Tuning a helical minibinder against Dtur_0258

The starting design is a 94-residue minibinder that lays two helices against Dtur_0258, a nucleoid-associated protein from Dictyoglomus. All structures, gains and losses here come from computation, not from experiment.

Target sequence: MKNPFEAMKQLKKLQEKMAKIEEELEQTLVEGTAGGGVVKIVMTAKEEVKEVKIDPEVVNKDEVDILEDLIAAALRDALTKAKEKSAEKMGSLTDGLPLPPGLF

Starting design: SEEIREKYEKLIELIREIFRKLIQAEGTKARLRGKKIMEKAKGKGKGKEEIEKAKEEVKKLWKKSKKRMKYYMDLSEEMIREVLEEEEEEEEEQ

Predicted starting complex, target first:
Amino acid sequence: MKNPFEAMKQLKKLQEKMAKIEEELEQTLVEGTAGGGVVKIVMTAKEEVKEVKIDPEVVNKDEVDILEDLIAAALRDALTKAKEKSAEKMGSLTDGLPLPPGLF
Amino acid sequence: SEEIREKYEKLIELIREIFRKLIQAEGTKARLRGKKIMEKAKGKGKGKEEIEKAKEEVKKLWKKSKKRMKYYMDLSEEMIREVLEEEEEEEEEQ
Repeated sequence: MKNPFEAMKQLKKLQEKMAKIEEELEQTLVEGTAGGGVVKIVMTAKEEVKEVKIDPEVVNKDEVDILEDLIAAALRDALTKAKEKSAEKMGSLTDGLPLPPGLF
Repeated sequence: SEEIREKYEKLIELIREIFRKLIQAEGTKARLRGKKIMEKAKGKGKGKEEIEKAKEEVKKLWKKSKKRMKYYMDLSEEMIREVLEEEEEEEEEQ
């Protein structure tokens, strides 16, 4: 770091950007699906579940294990998408850092 | 003074939080990208050679990701040292 007072200014700017990104992630929705869409789970990029939609045609008391598998698959899909979105947005935080060009 | 100490402790915590999130984001991106590379190599009836190419690509991806994480760690340590030096200077001015 060339100048410690410049580092502190960069830190404050990064804090403000991080707070903005966290707010954006709370407002960003992703959708996980399974069975061609018969189970849909909506959550935020912060992994807060907002909605679960299940097609009534897959609800069968004698085949609950199928529904359980569909819910788990839709949840895994949603979590993957949420984590991908979060990492993508949080990665943009680097704009205020001295980054080696060949490494990034 | 305690007010000075608390001020600089908050700055150090902020540095740690920022770089923790950067390191986490880097690790998440590498893991998910590596998973996609391997799934693509396996999912289209591709042969053993394509799987080995994908493994090598994932290995290179992860090696570079670890270098980025190390750079973030080293940079955070440098920034923390600068904050501690500033704290010492301010306390001496008291």

The binder's first helix crosses target Leu11, Leu14 and Met18, then reaches the helical patch around target Ala87 and Met90. Its second helix meets the target's N-terminal end and a greasy loop running from Leu97 to Phe104. Each candidate adds binder mutations to the template, the best design so far.

The first candidate, Phe19→Ser + Ala25→Leu, is a large predicted loss. In the template, Phe19 touches target Leu97, and Ala25 sits against target Ala87 and Met90. The mutant cannot be placed reliably, so lost hydrophobic contact and crowding at position 25 are only possible explanations.

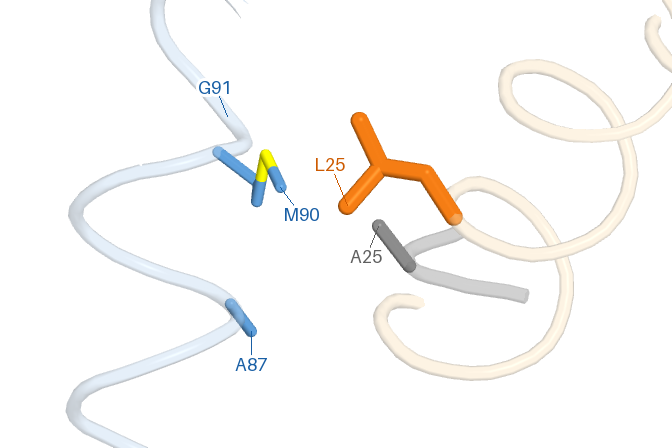
Ala25→Leu beside target Ala87, Met90 and Gly91, with the old side chain gray, the new one orange and target residues blue. Here and below, any dashes link polar atoms that lie close in one sampled model; some don't hold up in repeat predictions, and the text doesn't count them.

Glu17→Phe + Met79→Arg gives a predicted loss. Position 17 still meets target Met18, but Arg79 gives up methionine's packing against target Met1 and Leu11, a greasy spot that probably suits a charge poorly. The salt bridge from binder Lys21 to target Glu22 also disappears.

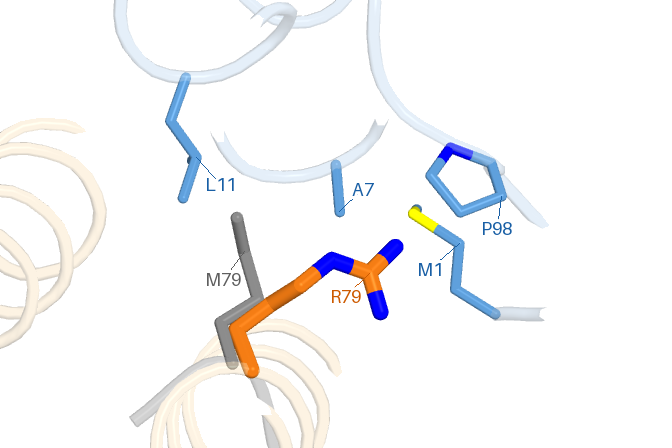
Met79→Arg with target Met1, Ala7, Leu11 and Pro98.

With Leu14→Val + Ala25→Phe + Arg68→Glu, the predicted loss is large. The mutations shorten a side chain lying on target Leu11 and Gln15, enlarge position 25, and remove the arginine that hydrogen-bonds to the backbone of target Leu103. No trustworthy arrangement emerges to show which matters most.

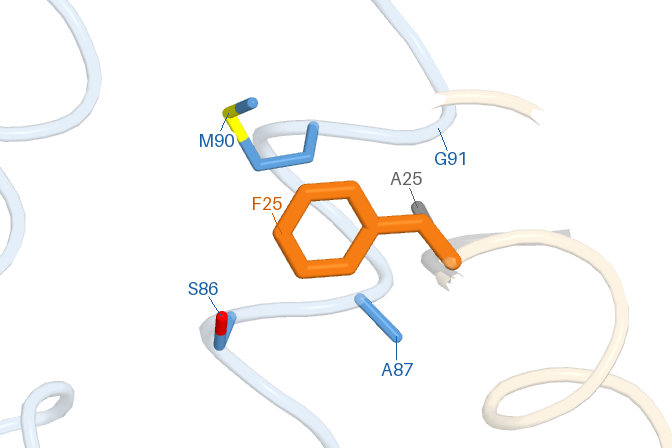
Ala25→Phe with target Ser86, Ala87, Met90 and Gly91.

Tyr71→Trp + Glu78→Gly leaves the prediction about level. Tryptophan keeps tyrosine's hydrogen bond to the backbone of target Pro98 and still covers target Pro100 and Phe104. Glu78 only grazes target Met1, so glycine has little contact to lose.

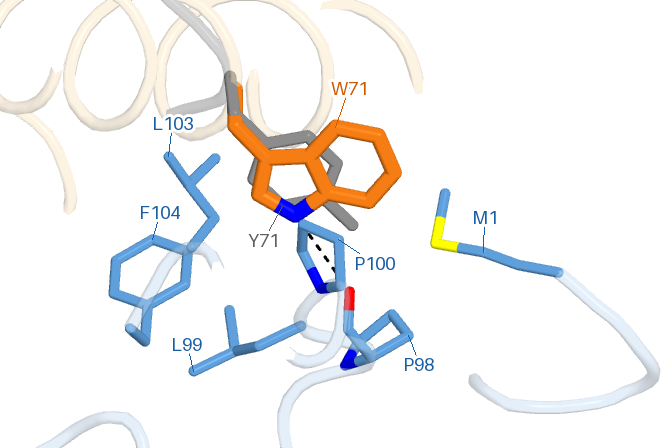
Tyr71→Trp with target Pro98, Leu99, Pro100 and Phe104.

Ala25→Val + Tyr71→Leu + Leu75→Met produces a predicted loss. Leu71 hardly reaches the loop, Met75 trades target Leu97 for Leu99, and Val25 trades target Ala87 for Thr94. The binder shifts, separating its Ile18 from target Met18 and its Leu22 from target Leu93. New contacts elsewhere apparently fail to compensate.

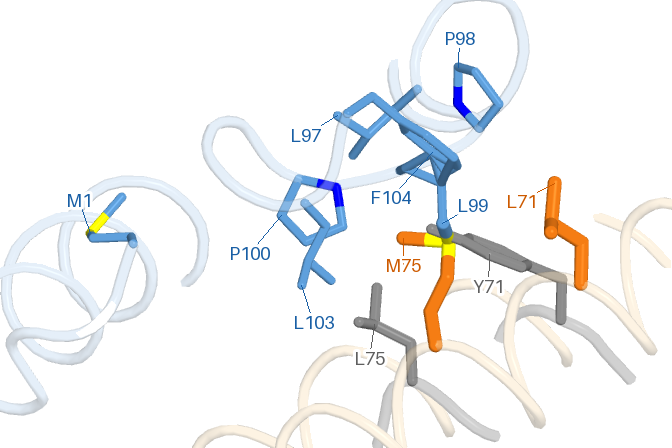
Tyr71→Leu + Leu75→Met with target Leu97, Pro98, Leu99 and Pro100.

Leu32→Ile + Tyr71→Val brings a predicted gain and becomes the template. Ile32 keeps leucine's contacts with target Lys83 and Glu84 and adds Thr80, perhaps because its branching fits that helix better. Val71 loses the backbone hydrogen bond but stays against target Pro100 and Phe104, so that bond appears dispensable.

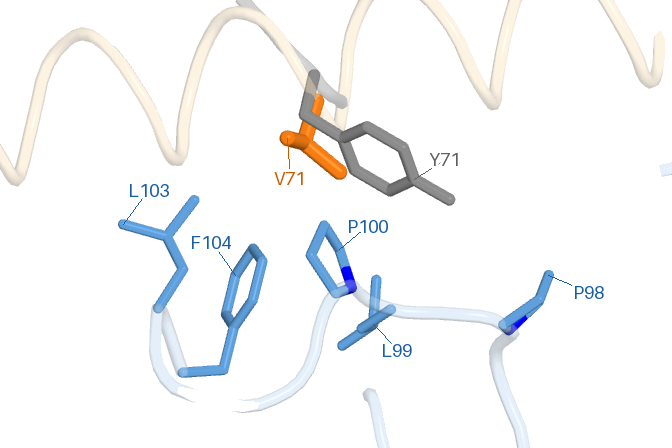
Tyr71→Val with target Pro98, Pro100 and Phe104.

Ile18→Val + Ile32→Leu + Val83→Tyr comes out as a predicted loss. Val18 offers less bulk to the same partners, target Leu14 and Met18, while Leu32 lets go of target Thr80. Tyr83 meets target Met1 and Ala7 instead of Met8. Any of these changes could loosen the fit.

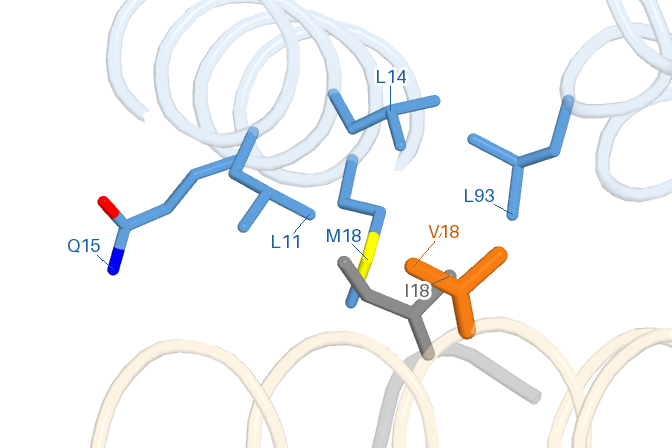
Ile18→Val with target Leu11, Leu14, Gln15 and Met18.

Leu11→Tyr + Leu75→Tyr earns a predicted gain, and both are carried forward. Tyr11 keeps leucine's partners, target Met8 and Leu11. Where Leu75 rests only on target Pro98, Tyr75 also reaches Met1 and Leu97 and hydrogen-bonds to Gln10. A ring with a polar tip plausibly suits this mixed surface, though neither mutation is tested alone.

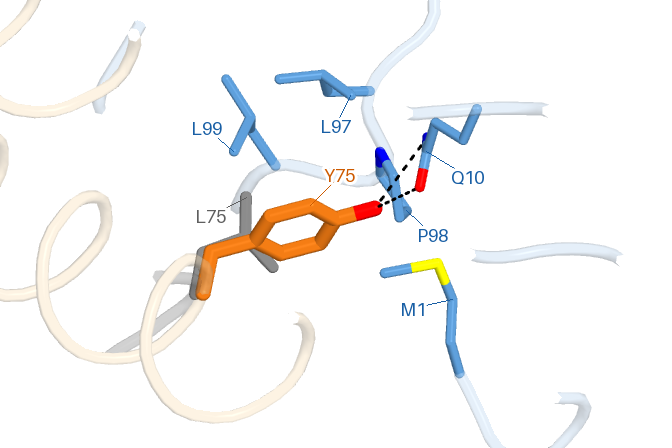
Leu75→Tyr with target Met1, Gln10, Leu97 and Pro98.

For Leu22→Ile + Val83→Leu, the prediction hardly moves. Ile22 holds target Leu93 and Thr94 but drops Met90, while Leu83 adds target Ala7 alongside Met8. These small packing changes may cancel, and the template stays.

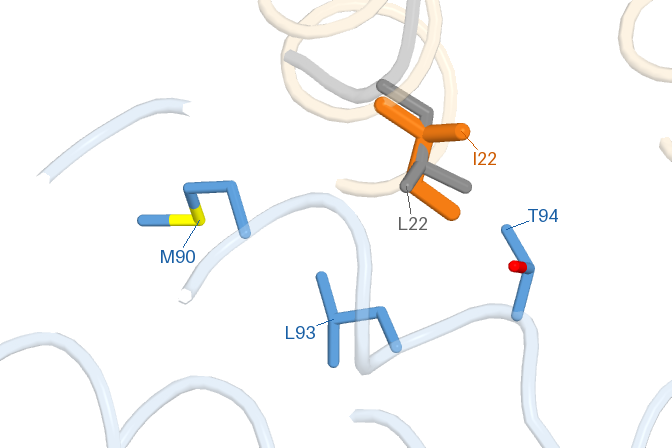
Leu22→Ile with target Met90, Leu93 and Thr94.

Arg68→Tyr + Glu82→Asn + Glu85→Pro is a predicted loss. Tyr68 lies against target Leu103 and Phe104 without arginine's backbone hydrogen bond, and Asn82 only skims target Met1 and Ala7, where glutamate packed. Proline may also strain the second helix. New polar links to target Lys2 do not rescue the candidate.

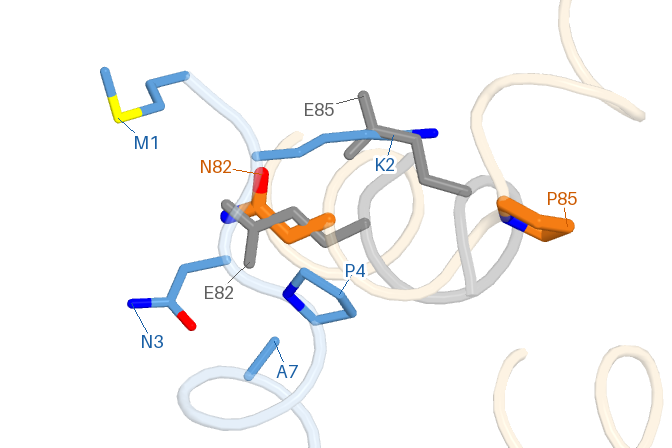
Glu82→Asn + Glu85→Pro with target Met1, Lys2, Pro4 and Ala7.

Phe19→Trp + Leu22→Ile + Gly34→Ser makes no clear predicted difference. Trp19 extends beyond target Leu14 to Thr94 and Leu97, Ile22 again loses target Met90, and position 34 stays off the interface. The larger ring brings no net benefit in this combination.

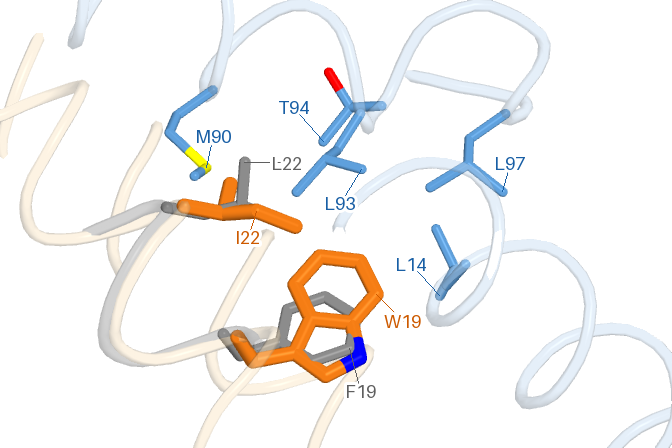
Leu22→Ile + Phe19→Trp with target Leu14, Met90, Leu93, Thr94 and Leu97.

Tyr11→Phe + Ile15→Glu + Glu82→Ile leads to a predicted loss. Positions 11 and 15 keep their partners, and Ile82 swaps target Ala7 for Asn3 and Pro4, so contacts alone explain little. One likely cost is pressing charged Glu15 against hydrophobic target Leu11.

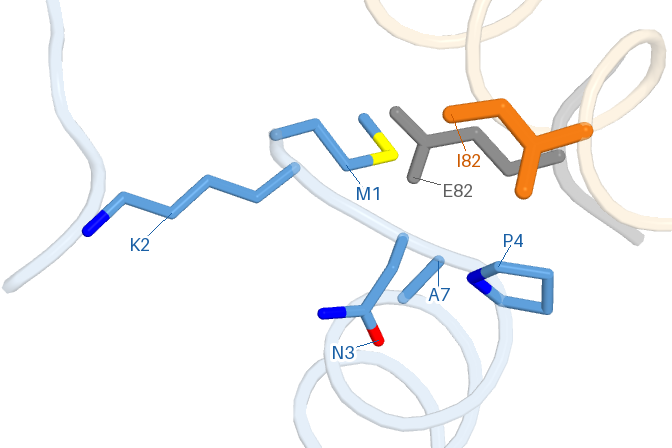
Glu82→Ile with target Met1, Asn3, Pro4 and Ala7.

Ile15→Asn + Ala25→Val + Arg68→Tyr results in a large predicted loss. Polar Asn15 now faces target Leu11, Val25 leaves target Ala87, and Tyr68 lacks the hydrogen bond to target Leu103. The binder also moves, costing its Tyr11, Phe19 and Leu22 some packing. The penalties may well be cumulative.

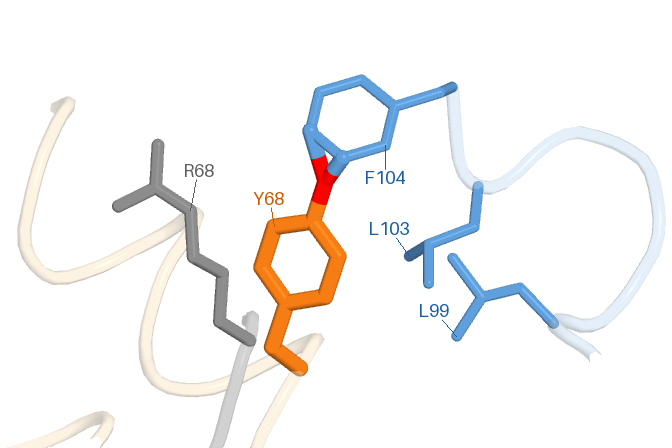
Arg68→Tyr with target Leu99, Leu103 and Phe104.

Glu78→Gln + Glu86→Gln is predicted to be roughly neutral. Position 78 loses its faint touch on target Met1, and position 86 eases away from target Pro4. Neither charge seems important in this template.

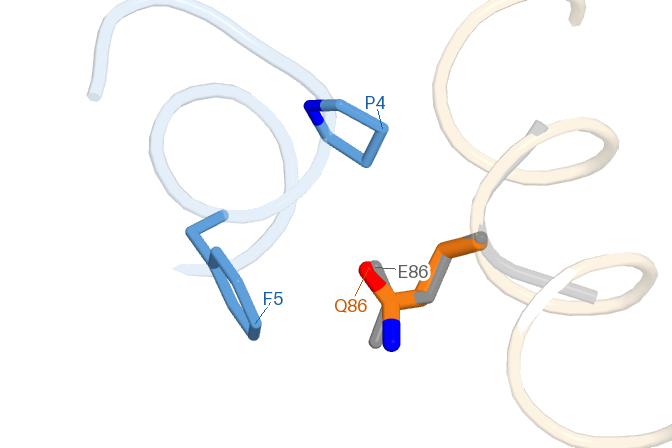
Glu86→Gln with target Pro4 and Phe5.

Ile15→Leu + Lys29→Leu + Val83→Leu yields a predicted gain and takes over as the template. Leu15 stays on target Leu11, Leu29 spreads from target Ala87 to Glu84 and Glu88, and Leu83 adds target Ala7. Binder Arg33 gains a salt bridge to target Glu88, and binder Glu86 a hydrogen bond to the backbone of target Glu6. Leucine at 29 may suit the glutamates' carbon stems, but its contribution is not isolated.

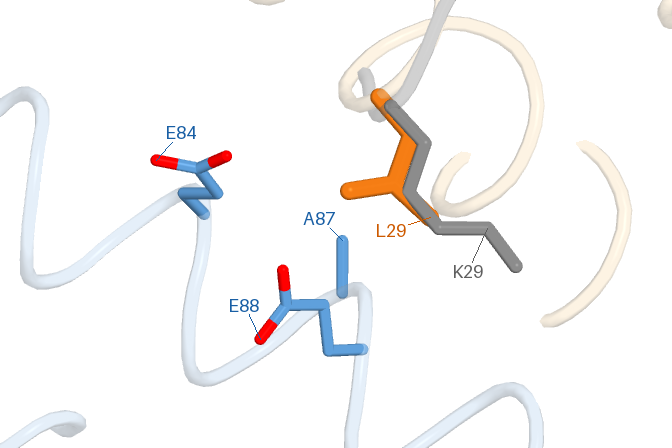
Lys29→Leu with target Glu84, Ala87 and Glu88.

After Lys67→Leu + Val71→Ala + Glu93→Arg, the prediction is essentially unchanged. Leu67 takes lysine's place against target Leu103, and even alanine at 71 reaches target Pro100 and Phe104. Position 93 loses only a glancing contact with target Phe5.

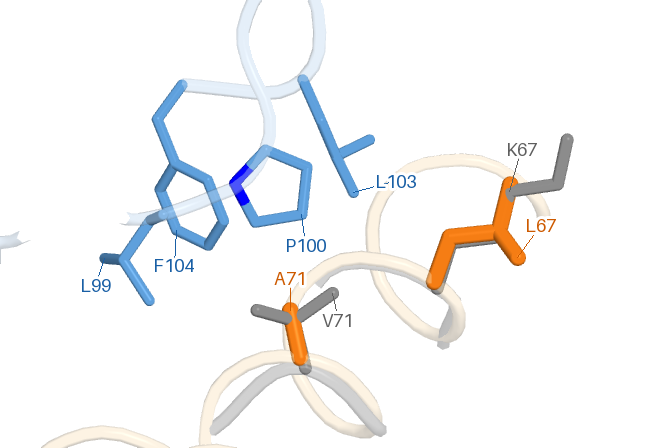
Val71→Ala + Lys67→Leu with target Leu99, Pro100, Leu103 and Phe104.

Leu15→Ala + Arg33→Tyr shows neither a clear predicted gain nor a loss. Ala15 still touches target Leu11, suggesting that nonpolar character matters more there than size. Tyr33 replaces the salt bridge to target Glu88 with a hydrogen bond and leans on target Glu84, which may be a fair exchange.

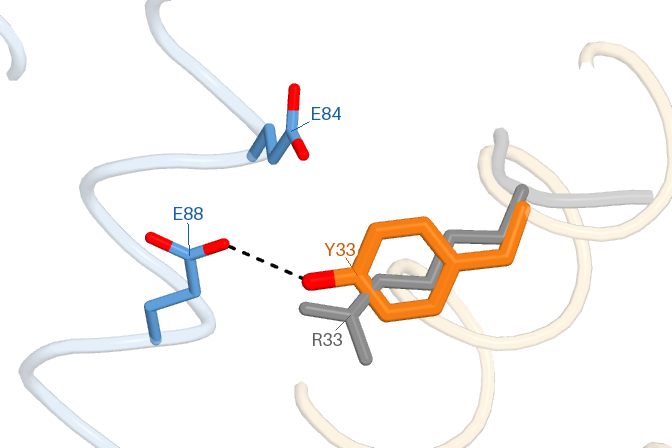
Arg33→Tyr with target Glu84 and Glu88.

The best design carries Leu11→Tyr + Ile15→Leu + Lys29→Leu + Leu32→Ile + Tyr71→Val + Leu75→Tyr + Val83→Leu. It represents a large predicted gain over the start, with a confidently modelled interface.

Final design: SEEIREKYEKYIELLREIFRKLIQAEGTLARIRGKKIMEKAKGKGKGKEEIEKAKEEVKKLWKKSKKRMKVYMDYSEEMIRELLEEEEEEEEEQ

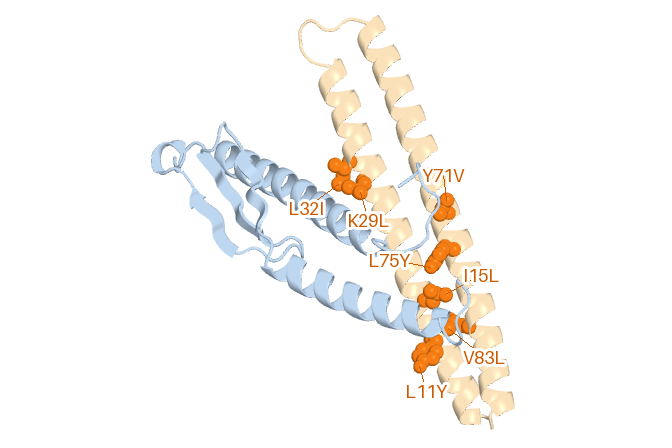
The final complex, with the target pale blue, the binder pale orange and side chains that differ from the start as orange spheres.

Along the binder's first helix, the predictions favor a largely hydrophobic face: Tyr11, Leu14, Leu15, Ile18 and Phe19 over the target's Met8-to-Met18 stretch, and Leu22 with a small Ala25 around target Met90. Leu29 and Ile32 extend that face, bordered by Arg33 and Lys36 pairing with target glutamates.

On the second helix, they favor Arg68 bonding to the target loop's backbone, Tyr75 bridging that loop and target Gln10, and nonpolar Met79 and Leu83, with Glu86 meeting the target's N-terminal backbone. Position 71 can be small, provided it reaches target Pro100 and Phe104.

The changes to avoid are anything larger than alanine at binder position 25, polar residues at 15, arginine at 79, replacement of Arg68, and proline within the second helix. Each appears only alongside other mutations, so these cautions remain inferences.